The target is a helix-turn-helix protein from Cytophagales.

Target sequence: MATFGEYLRTERNKKGLNQSDFGQGIGIIMTDISKIENGRKKFPFANLAKLAEFINTDIEKIKNLFVADILVEEAHKYECSDIVFSLAEEQSKYIKNKNVKQGEIIF

Starting minibinder sequence: SSKEKIYEKILEGFEDVVEALKKDISDAINYIKENGASPKALRNLAKVQRQYKKALKLYKKVKKAGAGADLDEFQKMLDDLLADIRN

The two are predicted to dock like this:
């Protein structure tokens, strides 16, 4: 699994495009493409739809890769062990189940 | 000073362009190695090499001149360079 920036560079290279031509396709200037690919700048959320269309890829896949990159960055910022991701999965399942039960009671 | 901050930002802009084009050259060479030297791939490599040469020349000029030079001229040079690369 690669970082979002590495994924972006791989998709650009599959097309044989330089950073300027690729950036024109998704609305991002060349120097920002370069910084994003190197992990020095965050890909703008607003451009994910253009990216998905340009590389003919499911927007949900690209959104998950984008958010995964953010989650890893946050975990590393606070020096968490990888256990944090298992806890996050468990918390997500707990919250979903709690909301369904609350909704069933109310409805 | 304000003038020195503007100069450093312009210089950084040129550095960013030069660095991006170096990466484009490397990627274009690797594309040819993996996919063959099609006429389109060769034209793309030649294009980014030409852009790199121009960008490096302009960067060296701005770096040598320092903050005391005409910063409006340097900003225009950077804007024109980016526009040329887009075309």
């Amino acid at each position: 699994m690669a970082t979002f920036g590495e994924y972006l560079r791989t998709e650009r290279n599959k097309k044989g495009l330089n950073q300027s031509d690729f950036g024109q396709g998704i609305g991002i200037i060349m120097t920002d493409i370069s910084k994003i690919e190197n992990g020095r700048k965050k890909f703008p959320f607003a451009n994910l739809a253009k990216l998905a269309e340009f590389i003919n890829t499911d927007i949900e896949k690209i959104k998950n890769l984008f958010v995964a990159d953010i989650l890893v960055e946050e975990a590393h910022k606070y020096e968490c062990s990888d256990i944090v991701f298992s806890l996050a999965e468990e918390q997500s399942k707990y919250i979903k189940n709690k909301n369904v039960k609350q909704g069933e009671i109310i409805f | 000073s304000s003038k020195e901050k503007i100069y450093e930002k312009i210089l950084e802009g040129f550095e960013d362009v030069v660095e991006a084009l170096k990466k484009d050259i490397s990627d274009a060479i690797n594309y040819i190695k993996e996919n063959g030297a099609s006429p389109k791939a060769l034209r793309n490599l030649a294009k980014v090499q030409r852009q790199y040469k121009k960008a490096l020349k302009l960067y060296k000029k701005v770096k040598k001149a320092g903050a005391g030079a005409d910063l409006d001229e340097f900003q225009k040079m950077l804007d024109d360079l980016l526009a040329d690369i887009r075309n």

Every structure and every effect on binding described here is predicted by computation rather than measured.

The first variant, D24S+D27T in binder helix 1, ranks far worse than the starting design. Originally, binder D24 forms a salt bridge with target R12, lies against N18 and Q19, and hydrogen-bonds to Q19, while binder D27 pairs with target R9 and R12 and touches N13. The variant cannot be placed reliably on the target, plausibly because short, neutral hydroxyl side chains cannot replace carboxylates beside arginines. The starting design remains the parent, the best design so far, on which the next swaps are made.

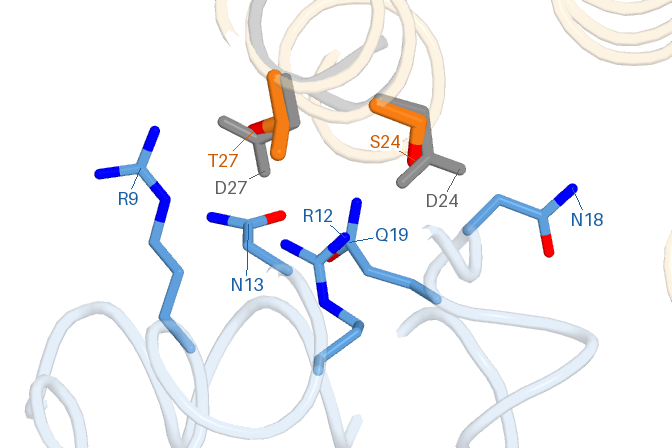
D24S+D27T overlaid on the parent's pose near target R9, R12, N13, N18 and Q19, with old side chains gray, new ones orange and target residues blue. The close-ups each come from a single predicted structure, whose polar contacts are dashed; some don't hold up in repeat predictions, and the text doesn't count them.

V17M+D27A, also in helix 1, is strongly disfavored by the calculation. Binder V17 makes a nonpolar contact with target M30, and methionine keeps that character but is longer and more flexible. Alanine at binder position 27 removes the charge facing target R9 and R12. No dependable binding mode emerges, and either swap could be responsible.

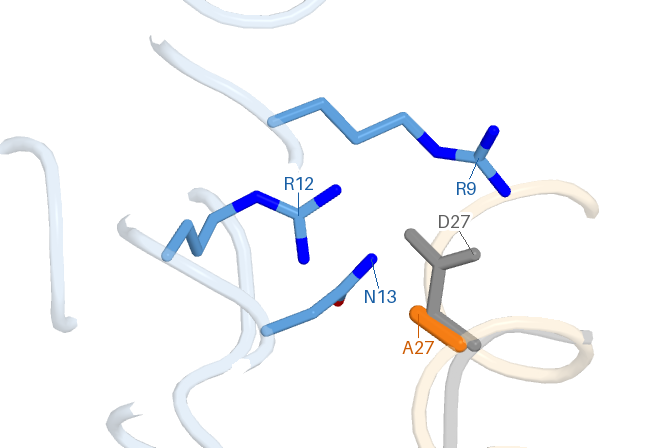
D27A superimposed on the parent's pose, with target R9, R12 and N13.

With D16L+D27E in helix 1, the modelled interaction gets much weaker. Binder D16 rests against target T31 and forms a salt bridge with K35, which leucine cannot do. Glutamate retains the negative charge at binder position 27 but carries it farther from the backbone. Lost charge or altered reach could explain the result, although the new contacts are too uncertain to read.

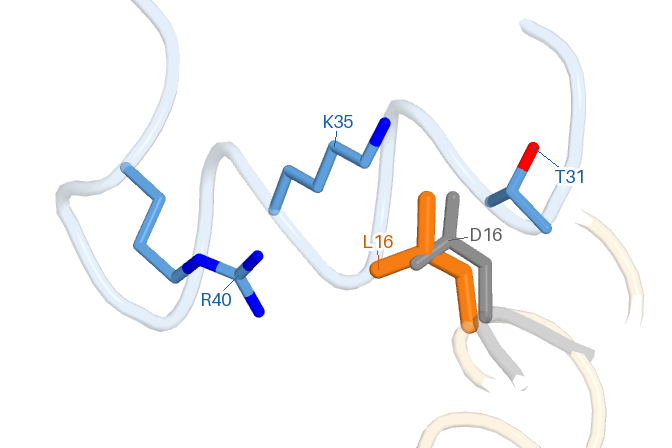
D16L placed in the parent's pose beside target T31, K35 and R40.

In helix 2, K47T+V48F is predicted to be very harmful. In the parent, binder K47 forms a salt bridge with target D21, and binder V48 sits against target N18. Threonine gives up the charge, and phenylalanine may be too bulky for the space beside N18. Both explanations are inferences, since the variant has no well-defined position on the target.

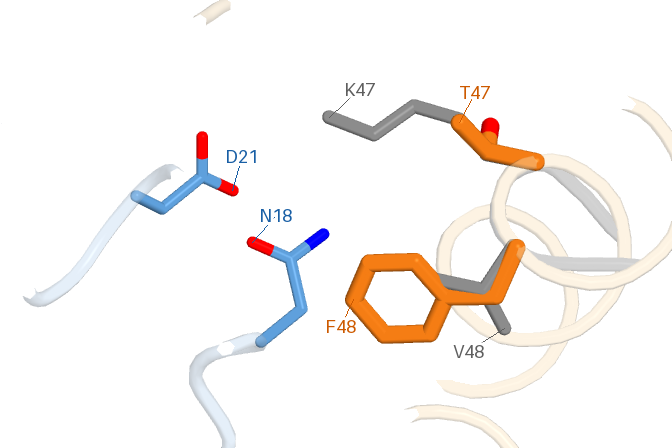
K47T+V48F overlaid on the parent's pose, with target N18 and D21.

K57A+K61L, farther along helix 2, ranks far better. Neither position makes a persistent target contact before or after the swaps. Elsewhere, binder K23 gains a contact with target Q19, but this hardly explains so large a change. Alanine and leucine both suit helices, and replacing lysines about a turn apart may ease charge repulsion or improve packing within the binder. Both swaps are carried forward in the new parent.

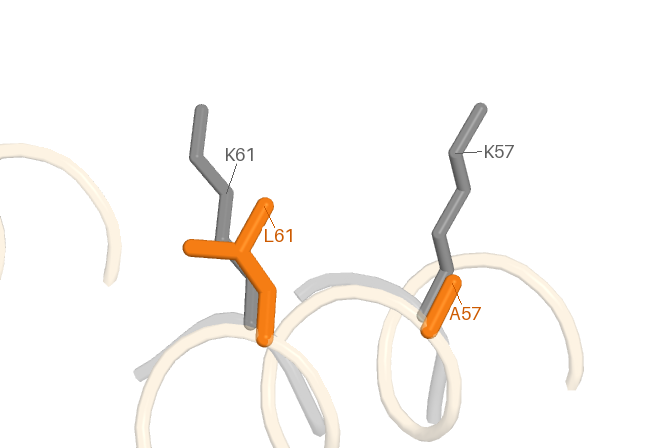
K57A+K61L, with no target residue near enough to be drawn.

The calculation strongly disfavors D24L+K47G, which spans helices 1 and 2. Leucine can reproduce neither the salt bridge from binder D24 to target R12 nor its side-chain hydrogen bonding to Q19. Glycine removes the lysine that pairs with target D21 and may also loosen helix 2. With both polar sites altered, no credible complex is found, and the parent is kept.

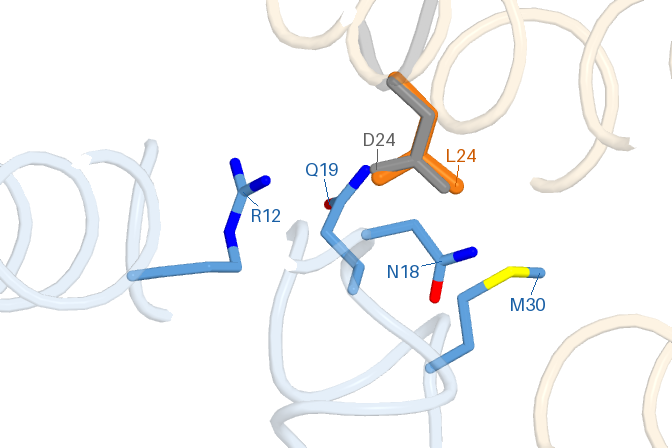
D24L superimposed on the parent's pose among target R12, N18, Q19 and M30.

D16E+V17F, at adjacent positions in helix 1, ranks far worse than the parent. Each swap preserves the broad chemistry of its site: an acid facing target K35 and a hydrophobic group facing target M30. Both side chains grow, however, and the binder's placement becomes uncertain. This patch may have little room for larger residues, though the effects of the two swaps cannot be separated.

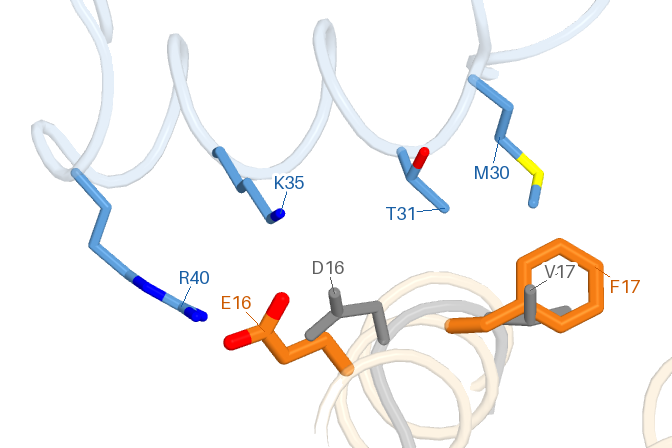
D16E+V17F in the parent's pose, with target M30, T31, K35 and R40.

The helix 1 variant K23D+D24N is predicted to be harmful. In the parent, binder K23 lies along target R9 and Q19, hydrogen-bonds to S34 and N38, and forms a salt bridge with E37. Aspartate there keeps only the bond to N38. Binder N24 preserves the packing and hydrogen bonding of D24 around target N18 and Q19 but loses the salt bridge to R12. Nearby, binder A20 loses its backbone hydrogen bond to target Q19, and binder D27 comes close to the like-charged target E37. These costs appear to outweigh a new contact between binder L21 and target M30.

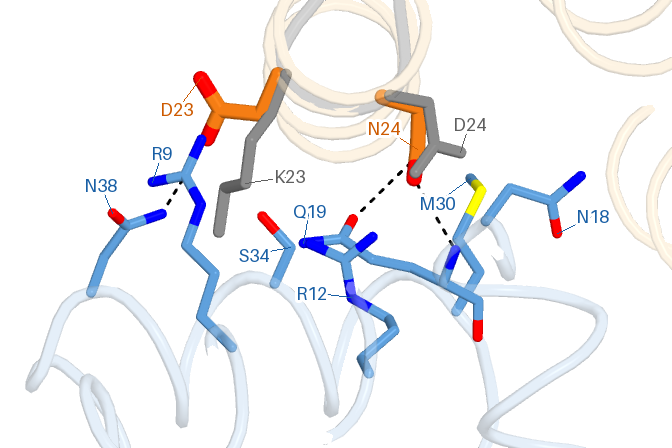
K23D+D24N with target R9, R12, N18, Q19, M30, S34 and N38.

Combining Y31S in helix 1 with V48A in helix 2 makes the modelled interaction much weaker. Binder Y31 and V48 cover a target loop, at G16 and N18 respectively. The smaller side chains presumably leave that loop less well covered, but the variant yields no trustworthy arrangement in which to check this.

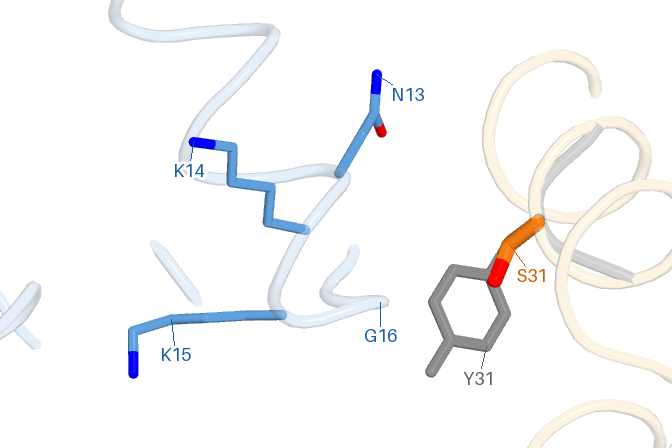
Y31S overlaid on the parent's pose near target N13, K14, K15 and G16.

F74L+R86A, in helix 3, is favored by the calculation. Binder position 74 has no lasting contact with the target as either residue. Binder R86 leans on target Q24 and hydrogen-bonds to it through the backbone, and alanine keeps that bond while giving up the packing. The arginine side chain thus seems dispensable, but the contacts do not explain the gain or assign it to either swap. This variant becomes the parent.

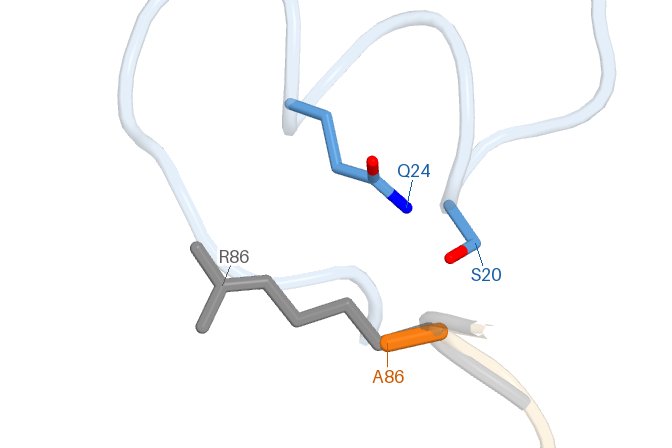
R86A beside target S20 and Q24.

N44H+A86Y, in helices 2 and 3, ranks far worse. Binder N44 hydrogen-bonds to target N18, and a histidine ring may not reproduce that geometry. Tyrosine puts a rigid aromatic group where the binder backbone approaches target Q24, a site that has accommodated both small alanine and flexible arginine. Either change could account for the lack of a reliable docked structure.

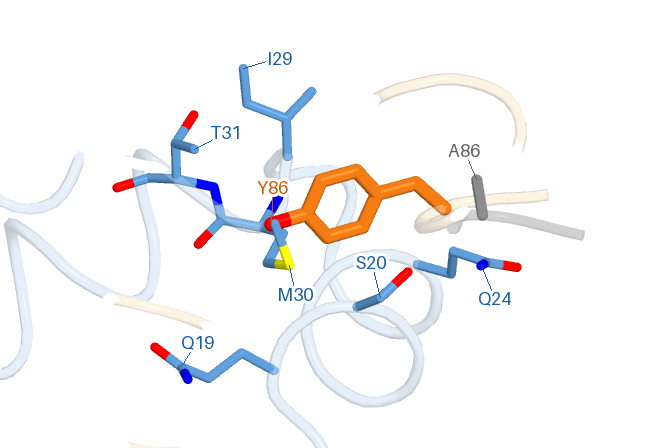
A86Y placed in the parent's pose, with target Q19, S20, Q24, I29, M30 and T31.

The single swap K23Q, in helix 1, is predicted to be helpful. Glutamine stays against target R9 but gives up the lysine's contacts with target Q19, S34, E37 and N38, and binder D27 also loses its salt bridge to target R9. The contacts alone therefore do not explain the improvement. One possibility is that a neutral side chain fits more comfortably between positive R9 and negative E37 on the target, where either charge would have a repelling neighbor. K23Q is retained in the parent.

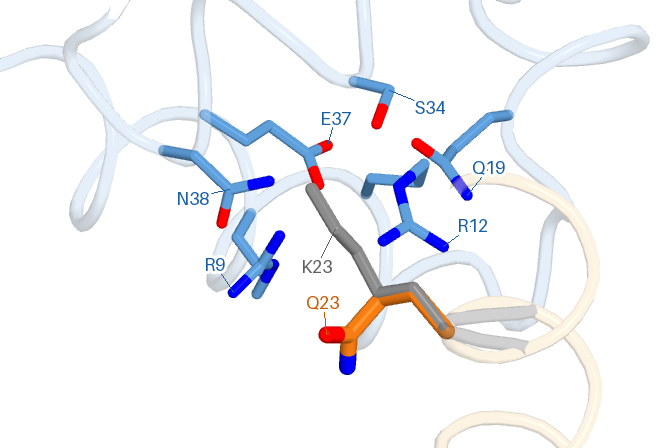
K23Q among target R9, R12, Q19, S34, E37 and N38.

With D27T+V48L, in helices 1 and 2, the modelled interaction becomes far weaker. Threonine loses the salt bridge to target R12 and only grazes R12 and N13. Leucine, though larger than valine, makes just marginal contact with target N18. Binder A20 and D24 also each lose hydrogen bonding to target Q19, and binder Q23 leaves target R9, suggesting that the swaps disturb how helix 1 is seated.

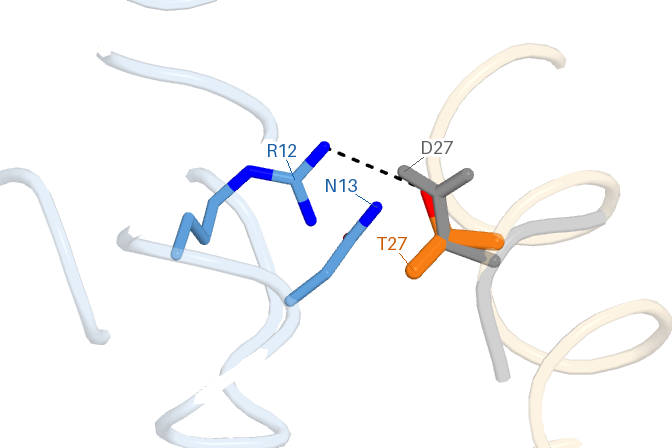
D27T next to target R12 and N13.

D24S+L82V, in helices 1 and 3, is heavily disfavored. Binder L82 only brushes target M30 and T31, whereas binder D24 is closely engaged with target R12, N18 and Q19. The variant has no convincing placement. Loss of the aspartate is the likelier cause, in line with the other variants that replace it, although none changes it alone.

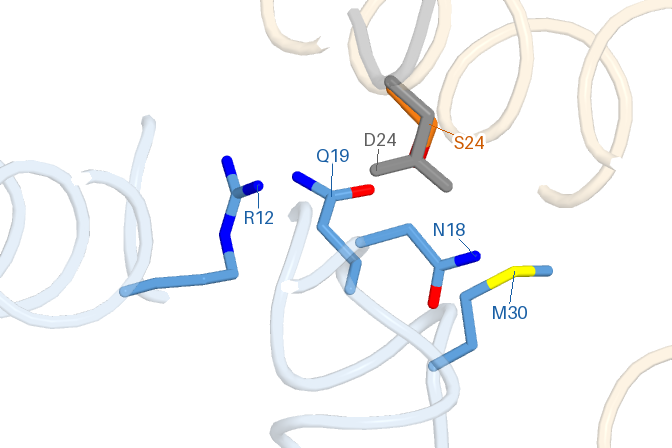
D24S with target R12, N18, Q19 and M30.

On its own, N44V in helix 2 ranks worse. Valine cannot make the asparagine's hydrogen bond to target N18 and scarcely reaches G16 and N18. Binder A20 and D24 also each lose hydrogen bonding to target Q19. The amide at binder position 44 therefore seems to help align the neighboring interface as well as holding the target loop.

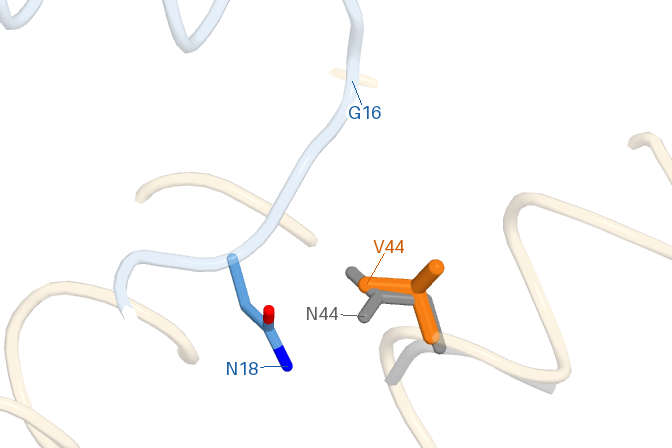
N44V near target G16 and N18.

A69G, in a binder loop, is predicted to be harmless, ranking about the same as the parent. Neither residue contacts the target consistently, and a loop can often accommodate the flexibility of glycine. The swap is not carried forward.

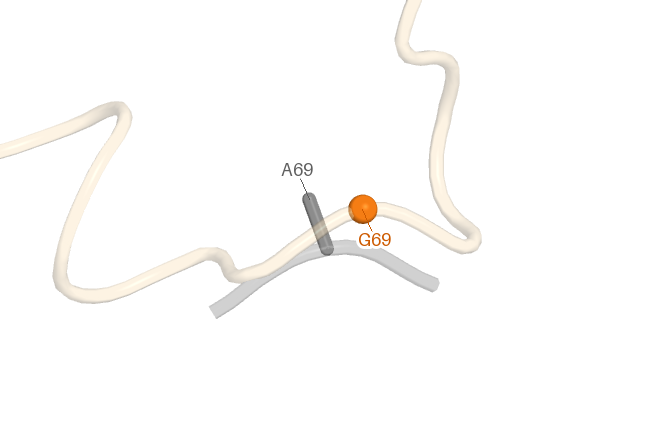
A69G, with no target residue close enough to appear.

The best design overall carries K23Q+K57A+K61L+F74L+R86A. It ranks far better than the starting design, and its interface is modelled with confidence.

Final sequence: SSKEKIYEKILEGFEDVVEALKQDISDAINYIKENGASPKALRNLAKVQRQYKKALALYKLVKKAGAGADLDELQKMLDDLLADIAN

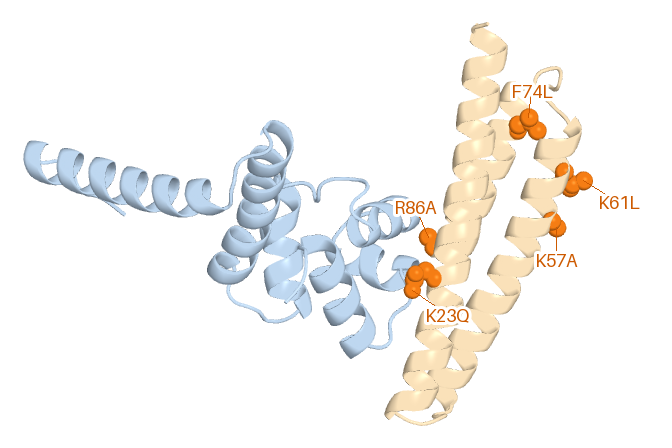
The whole final complex, with the target pale blue, the binder pale orange and side chains that differ from the start shown as orange spheres.

Against this target, the predictions favor a binder whose helix 1 presents aspartates to basic residues. Binder D24 pairs with target R12 and hydrogen-bonds to Q19, binder D27 also pairs with target R12, and binder D16 meets target K35. Beside these, the aliphatic binder residues V17, A20, L21 and I85 gather around target M30. The target loop at G16 and N18 is met by aromatic Y31, compact V48 and the hydrogen-bonding amide of N44 from the binder, while binder K47 supplies a positive charge for target D21. At binder position 23, neutral glutamine is preferred to lysine. Alanine suffices at position 86, where the backbone makes the bond, and changes away from the interface, such as K57A+K61L, can matter greatly.

The calculations argue against removing the interface aspartates or K47, replacing N44, enlarging the side chains at binder positions 16 and 17, resizing V48, shrinking Y31, or placing an aromatic ring at position 86. Only the preferences at positions 23 and 44 rest on single swaps, so the others are less certain for any individual residue.